Tuning a minibinder against TsaE

The target is the tRNA threonylcarbamoyladenosine biosynthesis protein TsaE from a gammaproteobacterium. TsaE is a small ATPase that helps bacteria modify their tRNA.

Target sequence: MFEPLSLSSPEATEATGRRLAQIIFAAAPDLLCIYLHGELGAGKTTFARGFLRGCGHTGRVPSPTYTLVEPYDCGAYQVFHMDLYRLQDGAELEFLGISDMLHTRSIQLIEWPERGAGGLADADLQVFLKVIPEGRSCELRAGTPAGENLLQQWLV

The starting binder, a 65-residue miniprotein: SLKEEFEKIFDERMIVVVEELKKLKNEKLKEAFYDQLIDLEAYEDGNEESIEKLEEILEKIKKLN

A model of the two together, with the target as the first chain:
């Protein structure tokens, strides 16, 4: 168990997402599922933008709240930025073709994962963003051996 | 950039709005405002108009509290 990281600015939140992407690319896992938790204003999309920039994406990162999934071709990985807040039923998850997303080396980055409970892969990593008086905090928890390996690299 | 600065302000104001919303006793109305805030965050495009909409929602919530 480790202390949450204190993030004093949006730039720090974005840099933290970038750092996680760099660690993942260095470790080169085959498939990875990341749950991204936090309330409104906690910086989930800012974190996701930093993550995608760390994967090499240079363009816009629109919120996937309405589209549910935004795919990104990041070279070595396909990254699926997902937001399940507006998910209406489990059939929508089937329509999104979650299993088809896993044909290549891929990363799922999932906002509001609790809305998709029962239809999602288990998270390898969970990222918790929380509003605190000093800004935000970020805590990582591993859920699989792949996630534990990445968390070990995170702590170095 | 000017866009990144507006995004920072928007996020900071969103925290204020969410904290005020938590004080609202009517759970159905609280949920309705929360849904509006979700939409506004999803639509946010780094501009002053989005901040103005946040302020309008905040004032409505304050009048109810």

Much of the site on the target is made of loops, which supply E39, L40 and G41, the stretch from R60 to Y66, and Y85, R86 and W112. Helices add P10, E11, T45, T46 and R49, and strands add V131 and R136. The binder meets this surface with two helices and the loop that follows the second.

Each step mutates the best design so far, the incumbent, and is compared with it. Every structure and outcome here is a prediction from a structural model, plausible but not checked by experiment.

Step 1. Y43->E, in the binder's second helix, scores about level with the incumbent. The tyrosine has no lasting contact with the target, while the glutamate lies against target Y66 and hydrogen bonds to it. The new contact brings no clear gain, so the starting design stays.

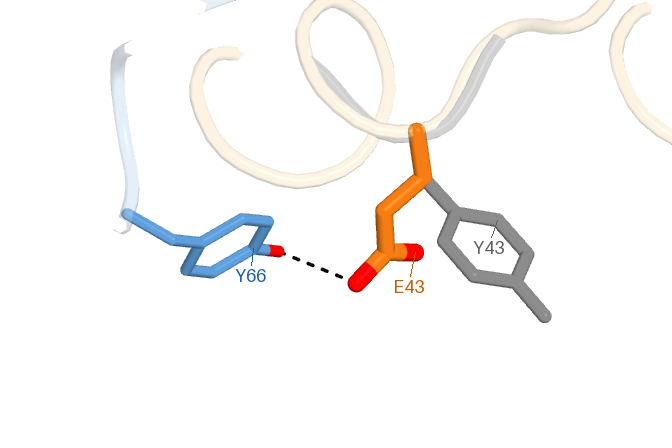
Y43->E beside target Y66, with the old side chain in gray, the new one in orange and the target in blue. In every panel, a dashed line is a polar contact in that particular model; a bond that most other predictions lack is treated as absent in the text.

Step 2. D11->N, in the first helix, leaves the score essentially unchanged. Aspartate and asparagine both just graze target G41, T46 and R136, and binder V18 and Y34 pick up contact with target E39. The charge at position 11 seems to matter little in this pose. The mutation is not kept.

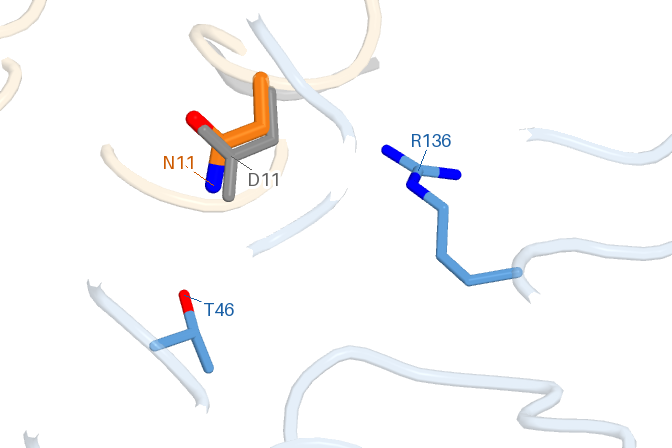
D11->N with target T46 and R136.

Step 3. The pair I15->N and E41->V scores far below the incumbent. Binder I15, in the first helix, rests on target V131, and binder E41, in the second, lies along target L40 and hydrogen bonds to the backbone of G41. The variant cannot be placed on the target with confidence. Asparagine is a polar partner for a greasy valine, and valine at 41 has no side-chain hydrogen bond to offer, so either mutation could be responsible.

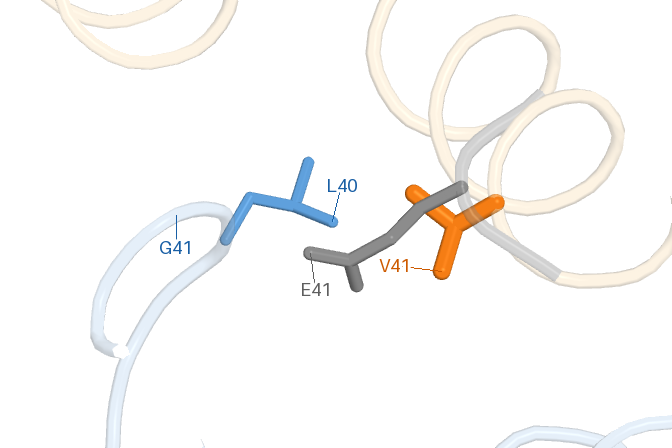
E41->V overlaid on the incumbent's pose, with target L40 and G41.

Step 4. With E41->F alone, the design lands far below the incumbent, and again the model finds no convincing way to dock it. A phenyl ring could in principle cover target L40, but it cannot accept a hydrogen bond from the backbone at G41. That suggests the glutamate's polar tip matters, though the ring's bulk may also be a problem.

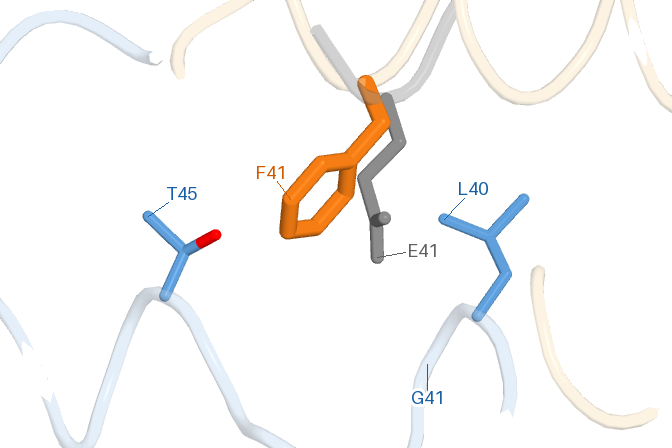
E41->F with target L40, G41 and T45.

Step 5. I15->V together with E44->Q scores above the incumbent. The smaller valine keeps the contact with target V131, and the neighboring binder M14 now reaches target G41. Position 44, in the loop after the second helix, makes no steady contact as either residue. A trimmer side chain at 15 may let the first helix settle closer, but the two effects cannot be separated. Both mutations carry forward.

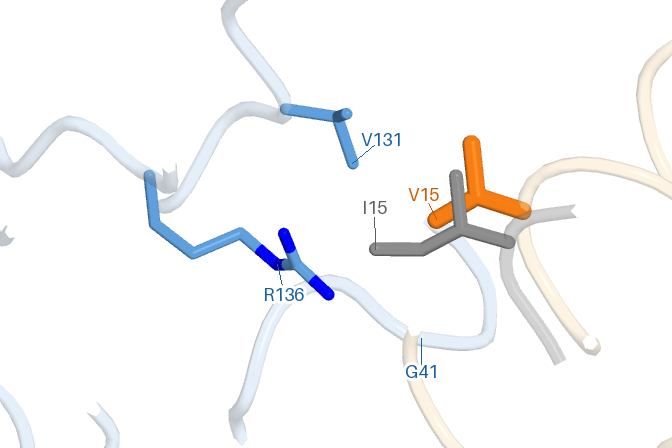
I15->V with target G41, V131 and R136.

Step 6. L40->I, in the binder's second helix, roughly ties with the incumbent. Neither side chain engages the target. Elsewhere, binder D11 and Y34 gain hydrogen bonds involving backbone atoms, while binder E12 loses a salt bridge to target R136 and M14 slips off target G41. The shuffle yields no net benefit, and the leucine stays.

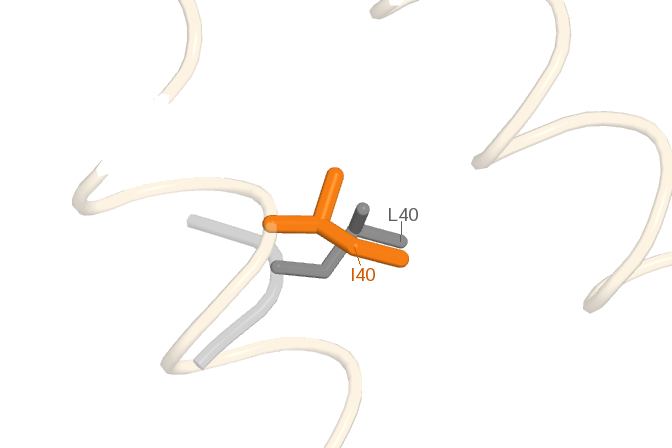
Binder L40->I, with no target residue near enough to draw.

Step 7. L29->E, also in the second helix, lifts the score above the incumbent's. Neither residue has a steady target contact. Further along, binder A42 now touches target T65, and binder E4 no longer sits near the like charge of target E11. The contacts don't show how position 29 would cause this, so the effect is presumably indirect. This variant becomes the incumbent.

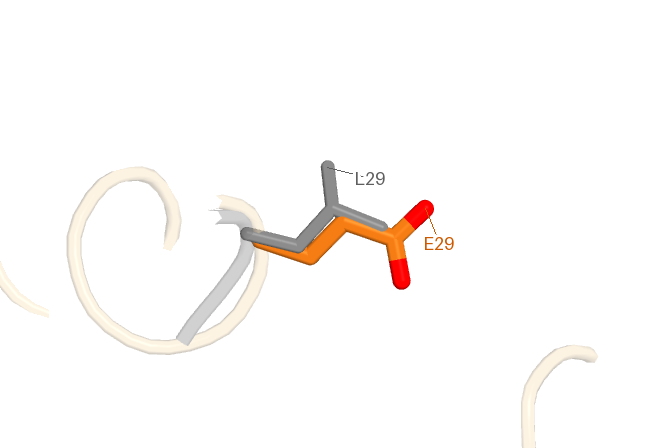
L29->E, with no target residue near enough to draw.

Step 8. Combining M14->K and L37->A puts the design far below the incumbent. Binder M14, from the first helix, covers target L40 and G41, and binder L37 meets the same leucine from the second. The variant has no reliable docked position. Adding a charge on one side of target L40 and removing bulk on the other probably spoils its hydrophobic pocket, though neither change is tested alone.

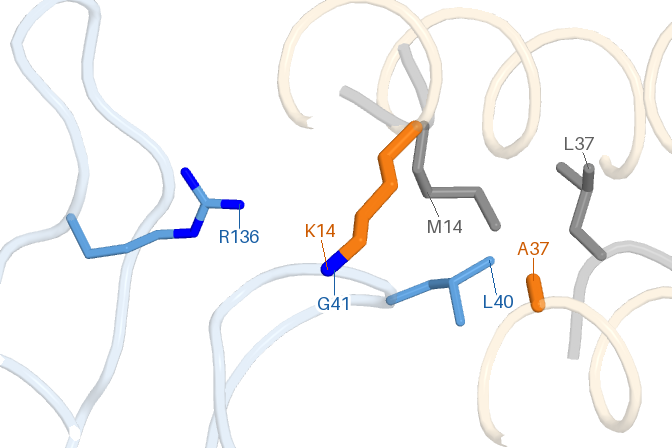
M14->K and L37->A with target L40, G41 and R136.

Step 9. D35->L with L37->A scores below the incumbent. Binder D35, in the second helix, hydrogen bonds to target Y85 and has a backbone hydrogen bond with R86, whereas leucine only leans on Y85. The alanine hardly reaches target L40, and binder I38 loses target W112. Both polar and hydrophobic contacts suffer. Still, a docked pose survives with L37->A, which hints that the lysine contributed to the larger drop in step 8.

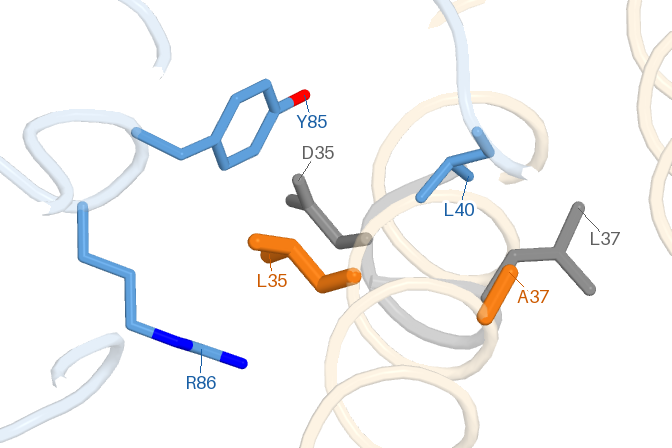
D35->L and L37->A with target L40, Y85 and R86.

Step 10. V15->H plus A42->S comes in far below the incumbent. Histidine still touches target V131 but gives up the contact valine has with G41. Serine turns alanine's contact with target T65 into a hydrogen bond. Meanwhile binder E12 loses its salt bridge to target R136, and V18 and Y34 stop resting on target E39. A larger, polar ring may fit poorly at 15, although the serine cannot be cleared of blame.

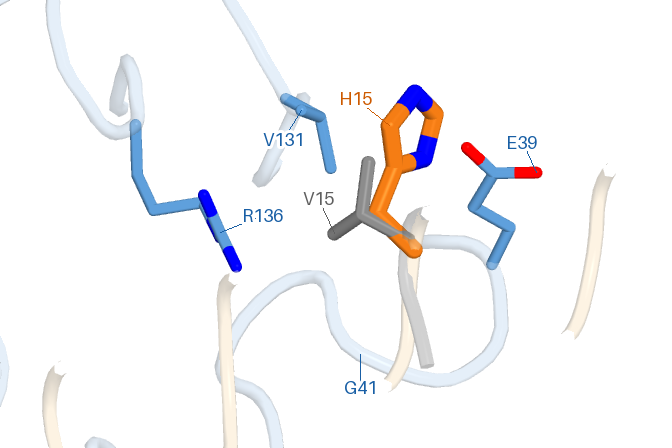
V15->H with target E39, G41, V131 and R136.

Step 11. Y34->K, paired with L37->A, falls far below the incumbent. Binder Y34, in the second helix, hydrogen bonds to target E39 and fits against E39, L40, Y85 and W112. Lysine merely brushes the last three, while the alanine still contacts target L40. Step 9 also includes L37->A and loses less, so the likely extra cost here is replacing a broad aromatic face with a thin, charged chain.

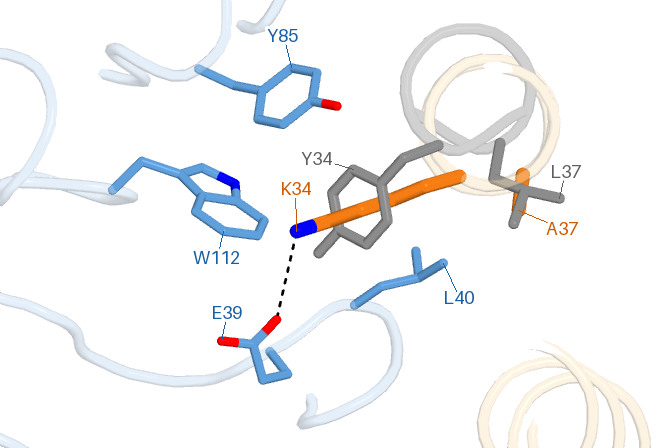
Y34->K and L37->A with target E39, L40, Y85 and W112.

Step 12. Y43->E and G46->F together score far above the incumbent. Binder Y43, which by now rests on target Y66, gives way to a glutamate that makes a backbone hydrogen bond with target R60. In the binder's loop, glycine has no steady contact and phenylalanine only skims target R49. Binder E7 and D11 gain contact with target P10, while E12, M14 and V18 each lose something, so the first helix appears to shift. Y43->E was neutral in step 1, which points to the phenylalanine or the combination, but the background has changed since. Replacing a flexible glycine might steady the loop, though the direct contacts hardly explain so large a gain. Both mutations are kept.

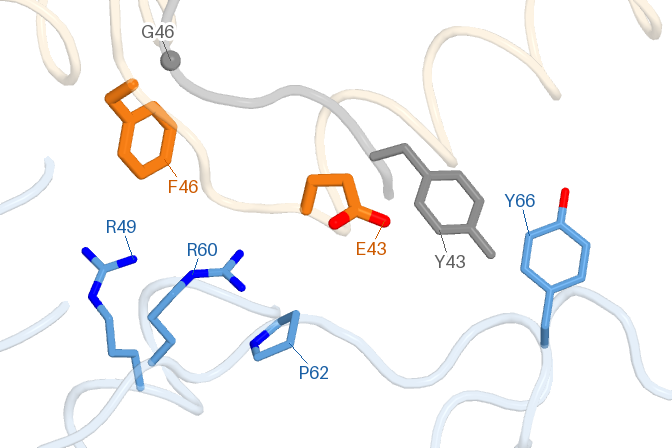
Y43->E and G46->F with target R49, R60, P62 and Y66.

Step 13. The score for E7->K with Y34->K is far below the incumbent's. Binder E7, in the first helix, touches target P10 and forms a salt bridge with R49. Lysine there hydrogen bonds to target T46 but puts a positive charge beside R49. At 34, lysine keeps contact with target Y85 and W112, loses L40 and approaches another positive residue, target R115. Binder E41 also loses its hydrogen bond to target G41. Both lysines look mismatched, and new salt bridges from binder K8 and E12 do not make up for it.

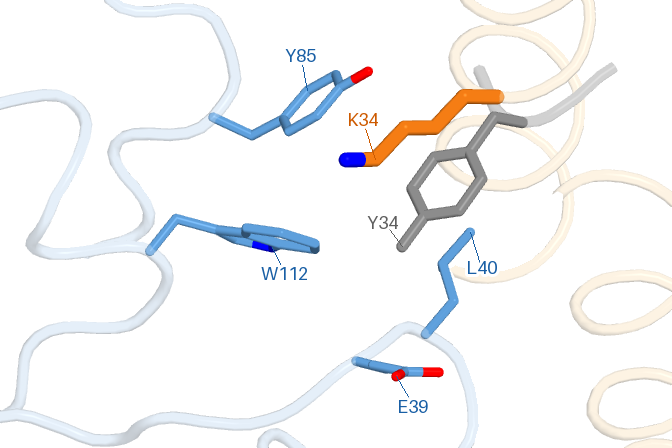
Y34->K with target E39, L40, Y85 and W112.

Step 14. E7->D and D35->Y drop the design far below the incumbent. The shorter aspartate still touches target P10, but it loses the R49 salt bridge and sits near the negative target E11, so reach may matter as much as charge. Tyrosine at 35 spreads over target T65, Y66 and R86 without the aspartate's hydrogen bonds. Binder M14 also leaves target L40, and I38 leaves Y85. The pair seems to unsettle the hydrophobic center as well as the polar edges.

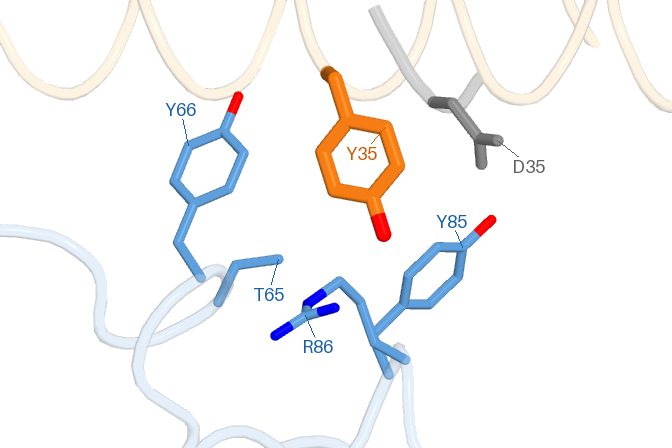
D35->Y with target T65, Y66, Y85 and R86.

Step 15. E7->G alongside D11->P scores below the incumbent. Glycine forfeits the salt bridge to target R49 and scarcely meets P10. Binder D11, which now contacts target P10 and has a salt bridge and a backbone hydrogen bond with R136, becomes a proline that only grazes G41 and R136. Both replacements also tend to destabilize helices. Binder E12 regains its salt bridge to target R136, which may cushion the loss.

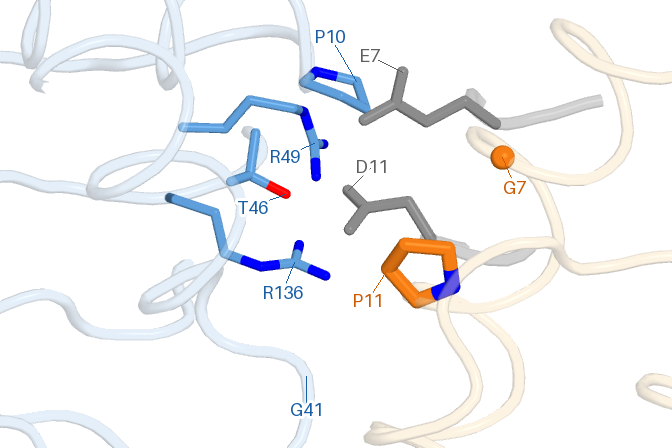
D11->P and E7->G with target P10, G41, T46, R49 and R136.

Step 16. E41->L on its own scores far below the incumbent, and no dependable pose emerges. Leucine is much closer to glutamate in size than phenylalanine is, so bulk alone is an unlikely explanation. Valine, phenylalanine and leucine all lack a group that can hydrogen bond to the backbone of target G41, which is the simplest reading of all three results.

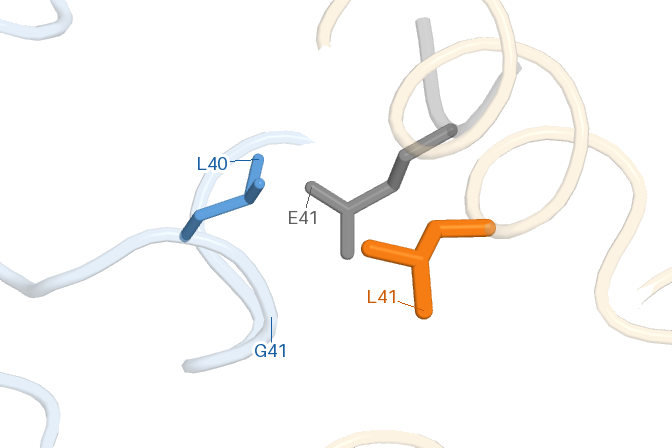
E41->L with target L40 and G41.

Step 17. D35->P with Q44->R ends up far below the incumbent. Proline, awkward within a helix, makes only glancing contact with target Y85 and R86. Binder Q44 has by now come to rest on target T45 and hydrogen bond to R49. Arginine keeps T45, touches S63 and bonds to the backbone of V61, but it brings its own positive charge up to R49. Binder A42 also loses its hold on target S63. Either mutation could account for the decline.

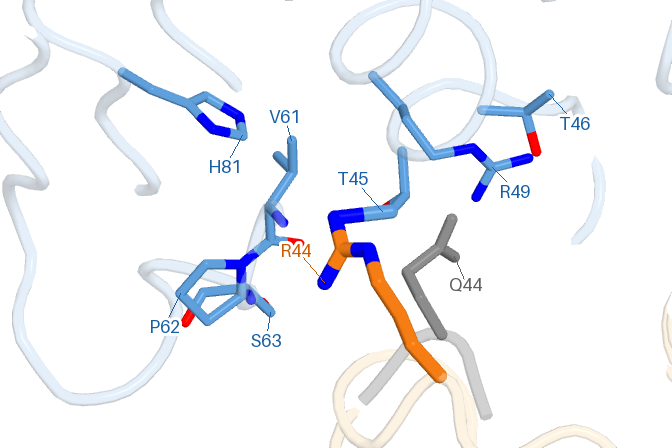
Q44->R with target T45, R49, V61, P62 and S63.

Step 18. Y34->F and D39->N, both in the second helix, score on a par with the incumbent. Phenylalanine loses tyrosine's hydrogen bond to the backbone of target L40 but keeps the ring against L40, Y85 and W112. Asparagine preserves binder D39's contacts with target Y66 and swaps the R86 salt bridge for a hydrogen bond, while binder D35 loses its backbone bond with R86. The hydroxyl at 34 and the charge at 39 seem dispensable, at least together. The incumbent stays.

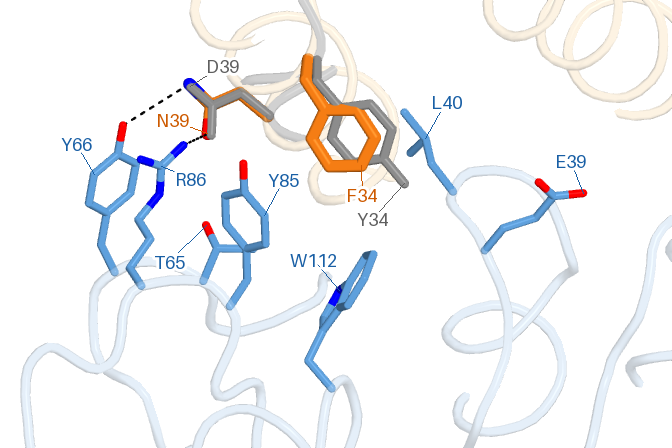
Y34->F and D39->N with target E39, L40, Y66, Y85, R86 and W112.

The best design overall comes from step 12 and carries I15->V, L29->E, Y43->E, E44->Q and G46->F. It scores far above the starting design, and its interface is predicted with confidence.

Final sequence: SLKEEFEKIFDERMVVVVEELKKLKNEKEKEAFYDQLIDLEAEQDFNEESIEKLEEILEKIKKLN

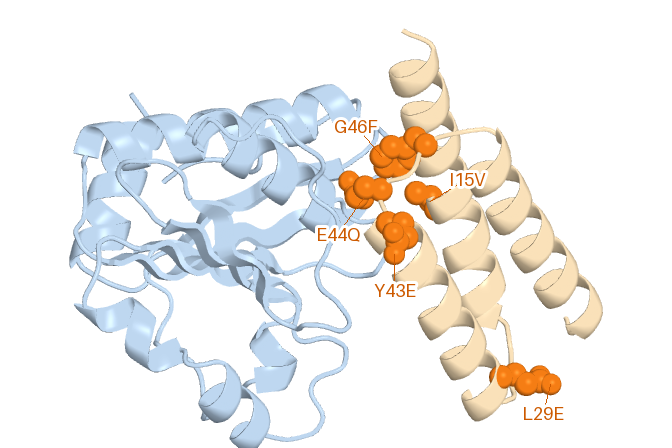
The final complex, with the target in pale blue, the binder in pale orange and the side chains that differ from the start as orange spheres.

So what does TsaE want from a binder? The predictions favor a hydrophobic pocket around target L40, built from binder M14, V18, L37, I38 and an aromatic ring at 34, with 34 and 38 also covering target Y85 and W112. Beside it they favor glutamate at binder position 41, hydrogen bonded to the backbone of target G41, and a compact hydrophobic residue at 15 against target V131.

Around the edge, the predictions favor polar partners for the target's arginines and tyrosines: binder E7 and Q44 for R49, D11 for R136, D35 for Y85, and aspartate or asparagine at 39 for Y66 and R86. The top design also has E29, E43 and F46, whose roles are less clear. The things to avoid are hydrophobic residues at binder position 41 and, judging from paired mutations, lysine in the pocket, positive charge near target R49, larger or polar residues at 15, and proline or glycine at the helical contact positions.